The target is a CRM domain-containing protein from unclassified Candidatus Bathyarchaeota.

Target sequence: MSQVRNDQTLSNEPRKNPKKKRFHRLKRRSSNLKPKIWIGKTGVTDALIEQLNKQLKSDKLVKVKTQKVAIANKDLLEITKIVAVATKSSIVDVRGSTFTLYKPKTSTGNKKSTK

Starting minibinder: DEKKEYREKLFDVFKEVFKIPKEDQPEIKKKMEKVEKEAKGRGELFRLMMRIIQKYLRELEEKKKKNN

Every structure and every effect on binding described here comes from computation, not experiment.

We begin with Tyr6Phe/Val13Pro, which is predicted to weaken binding greatly. In the starting binder, Tyr6 rests on target Ala86 and hydrogen-bonds to its backbone, while Val13 nestles against target Lys81, Ile82 and Val85. The mutant cannot be placed reliably on the target. Phenylalanine lacks tyrosine's hydroxyl, and proline tends to break helices, so either edit to helix 1 could be responsible. The starting design remains our parent, the design we build on.

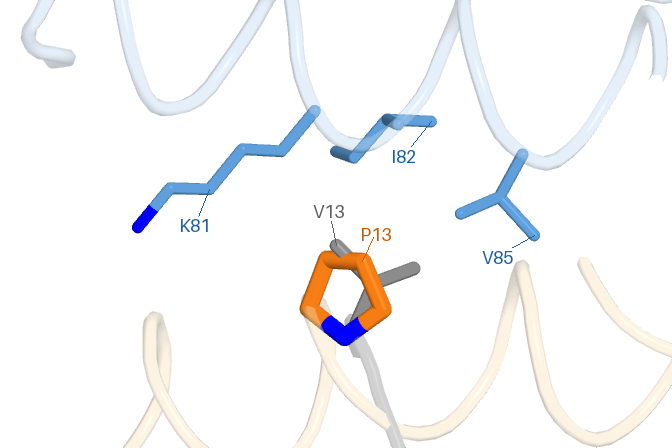
Val13Pro is overlaid on the parent's pose, with the old side chain gray, the new one orange, and target Lys81, Ile82 and Val85 blue. Here and below, any dashes link polar atoms that lie close in one sampled model; the discussion ignores those that don't recur across predictions.

Leu10Phe/Glu16Ala/Arg42Trp/Arg47Glu is predicted to be highly deleterious, and its position is uncertain. The parent's Leu10 touches target Val85, and its Arg42 lies against target Lys88; both become bulky aromatics. Binder Glu16 and Arg47 form salt bridges with target Lys81 and Asp46, respectively. Alanine cannot keep the first, and glutamate would turn the second into a repulsion, but we cannot separate these effects.

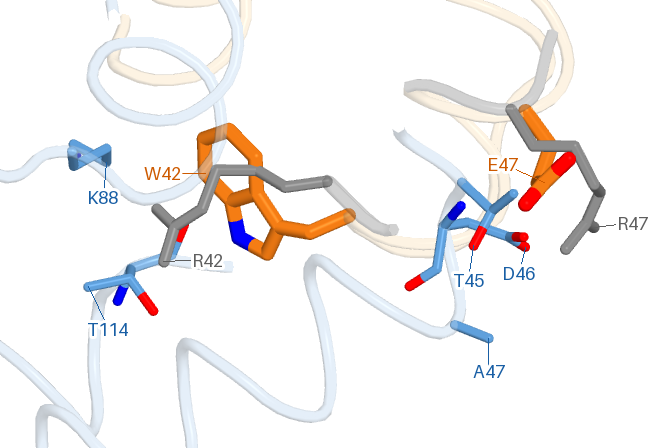
Arg42Trp/Arg47Glu is superimposed on the parent's pose near target Asp46 and Lys88.

With Pro26Ala/Lys55Arg, predicted binding is stronger. Neither position keeps contact with the target, before or after, so the contacts offer no explanation. Replacing proline may steady helix 2, although the edit in helix 3 could also matter. This mutant becomes the parent.

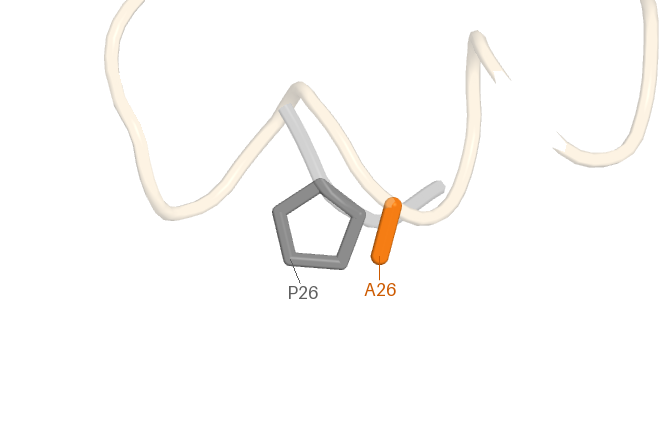
Pro26Ala is shown with no target residue close enough to draw.

Leu10Lys/Phe18Val has a large negative predicted effect. In the parent, Leu10 meets target Val85, and Phe18 lies against target Lys74 and Ile82. No dependable arrangement emerges for the mutant. A charge beside valine, a shorter reach toward isoleucine, or both could undermine the hydrophobic face of helix 1.

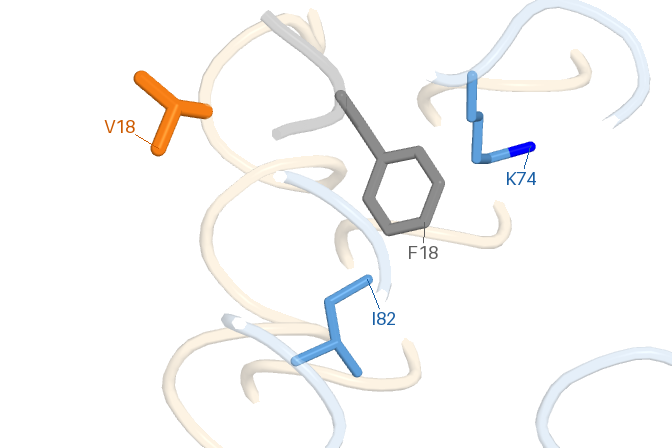
Phe18Val is overlaid on the parent's pose beside target Lys74 and Ile82.

For Glu16Trp/Gly43His/Phe46Leu/Arg47Lys, predicted binding is far weaker, with no clear placement. The parent's Phe46, in helix 3, spans target Val44, Thr45, Asp46, Ile49, Ile82 and Ala86, a patch leucine may fill poorly. Tryptophan also forfeits the salt bridge to target Lys81. Beside target Asp46, histidine adds bulk where glycine only grazes, and lysine keeps arginine's charge but changes its geometry. Any of these may contribute.

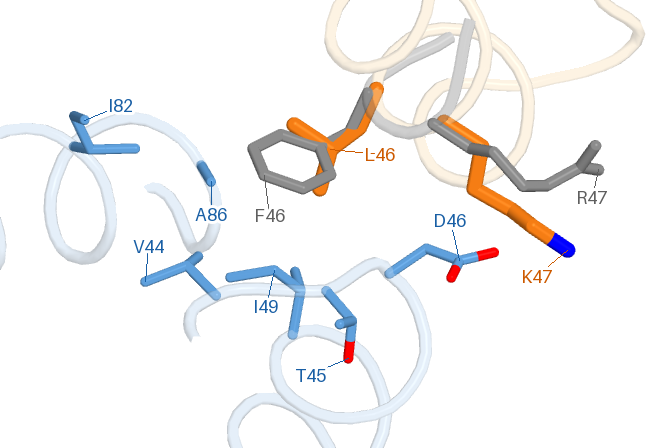
Phe46Leu/Arg47Lys is set on the parent's pose among target residues including Asp46, Ile49 and Ala86.

Now take Lys9Glu, which is predicted to be beneficial. The old lysine, in helix 1, only brushes target Val85, whereas the glutamate forms a salt bridge with target Lys88. Offering that lysine an opposite charge plausibly explains the gain, and we carry Glu9 forward.

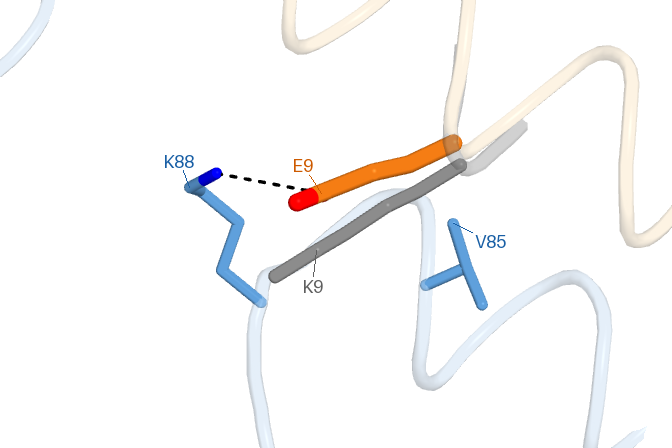
Lys9Glu appears beside target Val85 and Lys88.

Glu2Tyr is predicted to weaken binding. Neither side chain has a lasting target contact, so the cause is unclear. Glutamate often stabilizes the beginning of a helix, and tyrosine may give up that advantage.

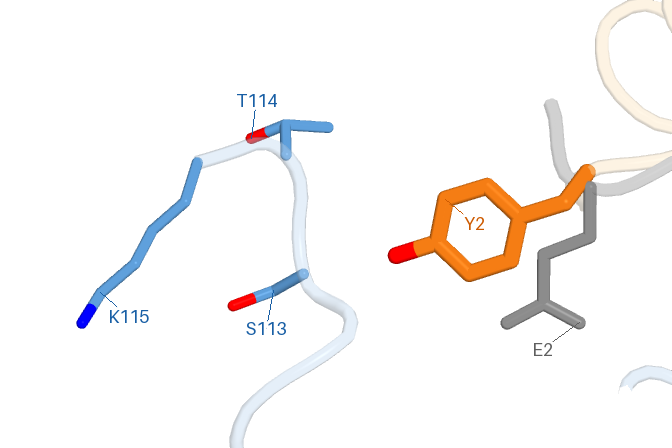
Glu2Tyr is drawn with target Ser113, Thr114 and Lys115.

The predicted effect of Phe18Leu is strongly negative. Phe18 contacts target Lys74 and Ile82, but the mutant sits differently, with Leu18 against target Ala86. Since leucine is also hydrophobic, the ring's size and shape probably help to hold the parent's orientation.

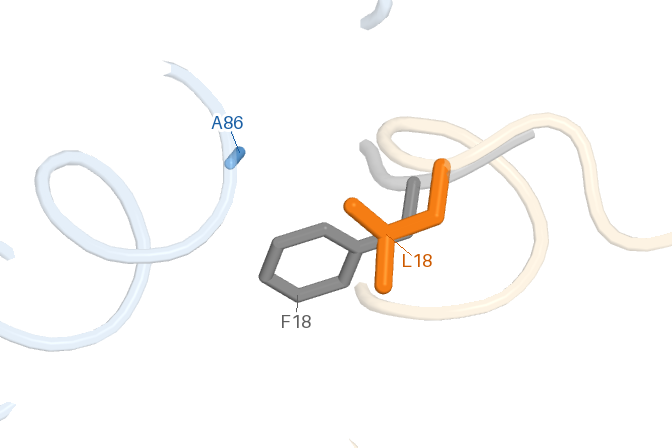
Phe18Leu is shown near target Ala86, with the parent overlaid on the mutant's pose.

Phe46Val is predicted to weaken binding sharply, leaving no trustworthy pose. Here we see position 46 changed alone. A short, branched valine presumably cannot cover the surface that the ring does, from target Val44 and Ile49 across to Ile82 and Ala86.

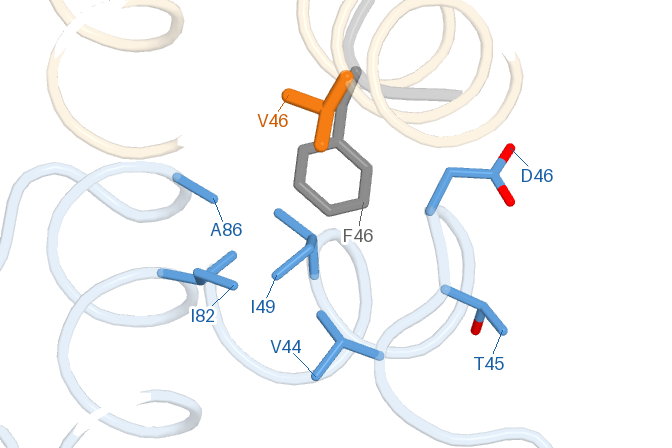
Phe46Val is placed on the parent's pose amid target Val44, Thr45, Asp46, Ile49, Ile82 and Ala86.

Val17Asn gives much weaker predicted binding. The parent's valine, in helix 1, fits against target Glu78 and Ile82, while the mutant's contacts are uncertain. Asparagine is similar in size but polar, and burying its amide against isoleucine is likely to be costly.

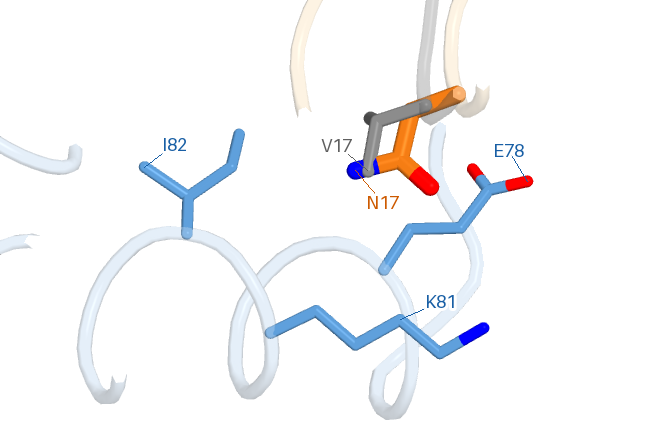
Val17Asn is superimposed on the parent's pose by target Glu78, Lys81 and Ile82.

Glu2Leu/Glu9Leu/Arg42Tyr/Phe46Ile is predicted to be severely deleterious, and no convincing complex emerges. Tyrosine removes a positive charge near target Lys88, but Leu9 cannot keep the salt bridge to that lysine. The binder also loses its ring at position 46 and the noncontacting Glu2. Losing the ring is a plausible cause, given Phe46Val, though it is not isolated here.

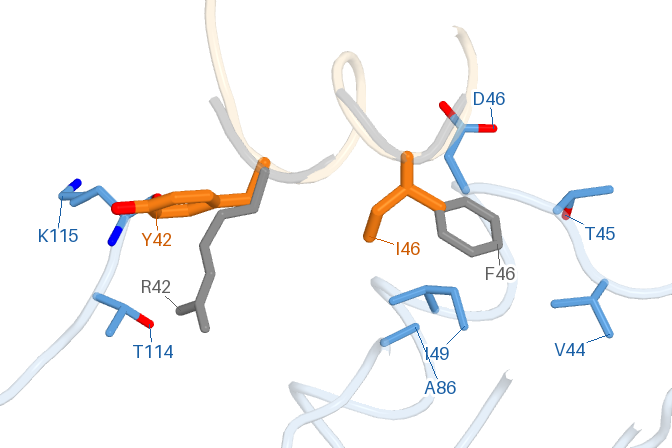
Arg42Tyr/Phe46Ile is overlaid on the parent's pose, with target residues including Val44, Asp46, Ile49 and Ala86.

For Glu2Gln/Phe14Leu/Val17Ala/Phe46Leu, the predicted effect is again large and negative. Binder Glu2 has no steady partner, but Phe14, Val17 and Phe46 all converge on target Ile82. Shrinking them together probably hollows out the interface, though the mutant's pose is too uncertain to confirm this.

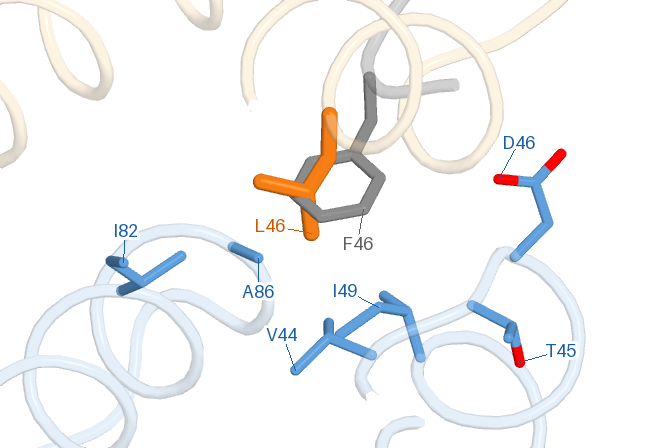
Phe46Leu appears with target Val44, Thr45, Asp46, Ile49, Ile82 and Ala86.

Glu2Phe/Tyr6Phe/Glu9Leu/Arg42Glu is predicted to weaken binding greatly, with no reliable placement. Glutamate at position 42 might suit target Lys88 better than arginine does. However, the binder gives up both the Glu9 bridge to that lysine and the Tyr6 hydroxyl near target Ala86, and it changes Glu2 outside the interface. The charge reversal's own effect remains unknown.

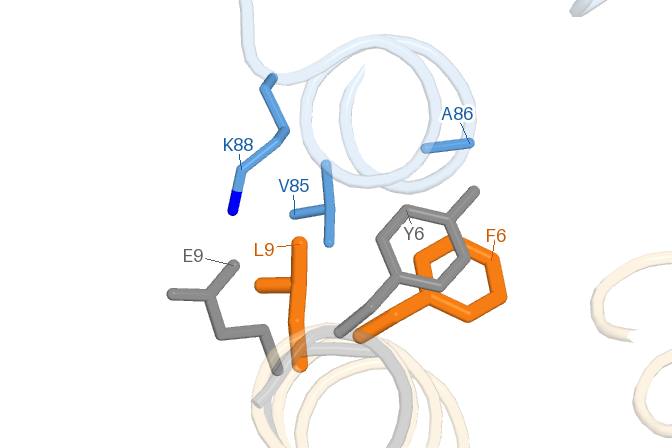
Tyr6Phe/Glu9Leu is set on the parent's pose beside target Val85, Ala86 and Lys88.

Gly43Leu is predicted to strengthen binding. Where glycine in helix 3 hardly reaches target Asp46, leucine settles against target Asp46, Ile49 and Glu50. Elsewhere, binder Tyr6 gains contact with target Lys88, and binder Phe46 loses touch with target Ile82. Leucine probably fills unused space, and it also favors a helix more than glycine does. This is our new parent.

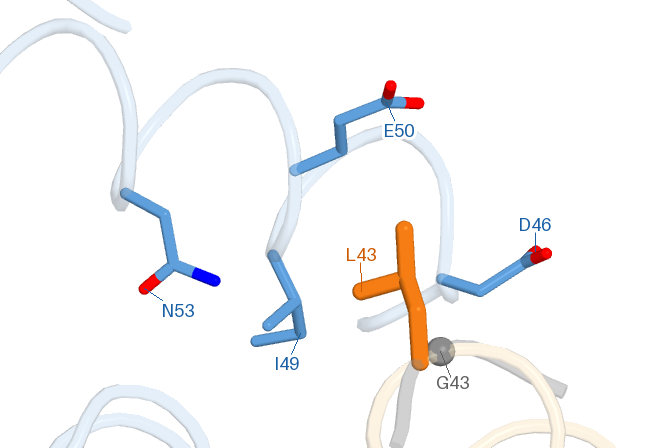
Gly43Leu is shown with target Asp46, Ile49, Glu50 and Asn53.

Lys34Glu is predicted to be roughly neutral. This is the same charge reversal we saw at position 9, but here, in helix 2, neither residue engages the target, which may be why it matters so little. The parent keeps Lys34.

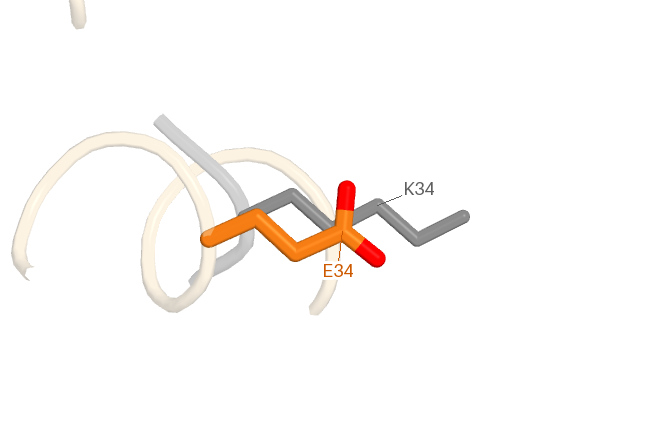
Lys34Glu is drawn without target residues, since none lies close enough.

Asp1Ser/Lys30Arg/Val35Ala/Leu57Asp has a positive predicted effect. Leu57 in helix 3 has no steady target partner, whereas Asp57 forms a salt bridge with target Lys74. The other edited positions stay out of contact. Meanwhile, binder Phe46 regains target Ile82, binder Met50 meets target Val44, and binder Tyr6 leaves target Lys88. The new bridge is an appealing explanation, but the edits arrive together, and all are kept.

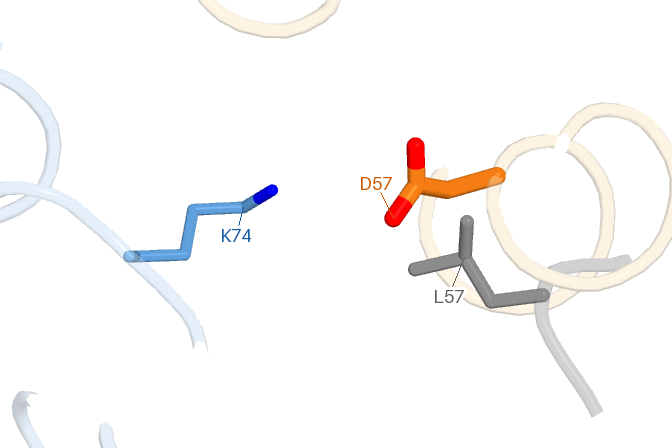
Leu57Asp appears beside target Lys74.

That mutant is the best design overall, with a confidently modelled interface and far stronger predicted binding than the start. It carries Asp1Ser/Lys9Glu/Pro26Ala/Lys30Arg/Val35Ala/Gly43Leu/Lys55Arg/Leu57Asp.

Final sequence: SEKKEYREELFDVFKEVFKIPKEDQAEIKRKMEKAEKEAKGRLELFRLMMRIIQRYDRELEEKKKKNN

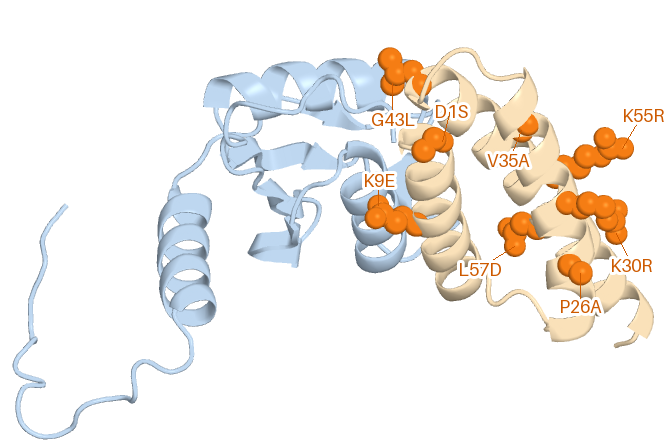
The whole final complex shows the target in pale blue and the binder in pale orange, with side chains that differ from the start as orange spheres.

So what does this target want? The predictions favor a hydrophobic face built from binder helices 1 and 3. Binder Val13, Phe14, Val17 and Phe18 gather around target Ile82, and binder Phe46 reaches from there to target Val44 and Ile49. Single edits support phenylalanine at positions 18 and 46, a nonpolar side chain at 17, and leucine at 43, against target Ile49 and Glu50.

Around that core, the predictions favor complementary charges: binder Glu9, Glu16 and Asp57 face target Lys88, Lys81 and Lys74, while binder Lys19 and Arg47 face target Glu78 and Asp46. Of these, only Glu9 is tested alone. Binder Tyr6 adds a hydrogen bond to the backbone of target Ala86.

The predictions argue against shrinking the binder's rings at 18 and 46, making 17 polar, or trading Glu2 for tyrosine. Less directly, because the evidence comes from combined edits, they also caution against proline within helix 1, a charge at position 10, and breaking the existing salt bridges.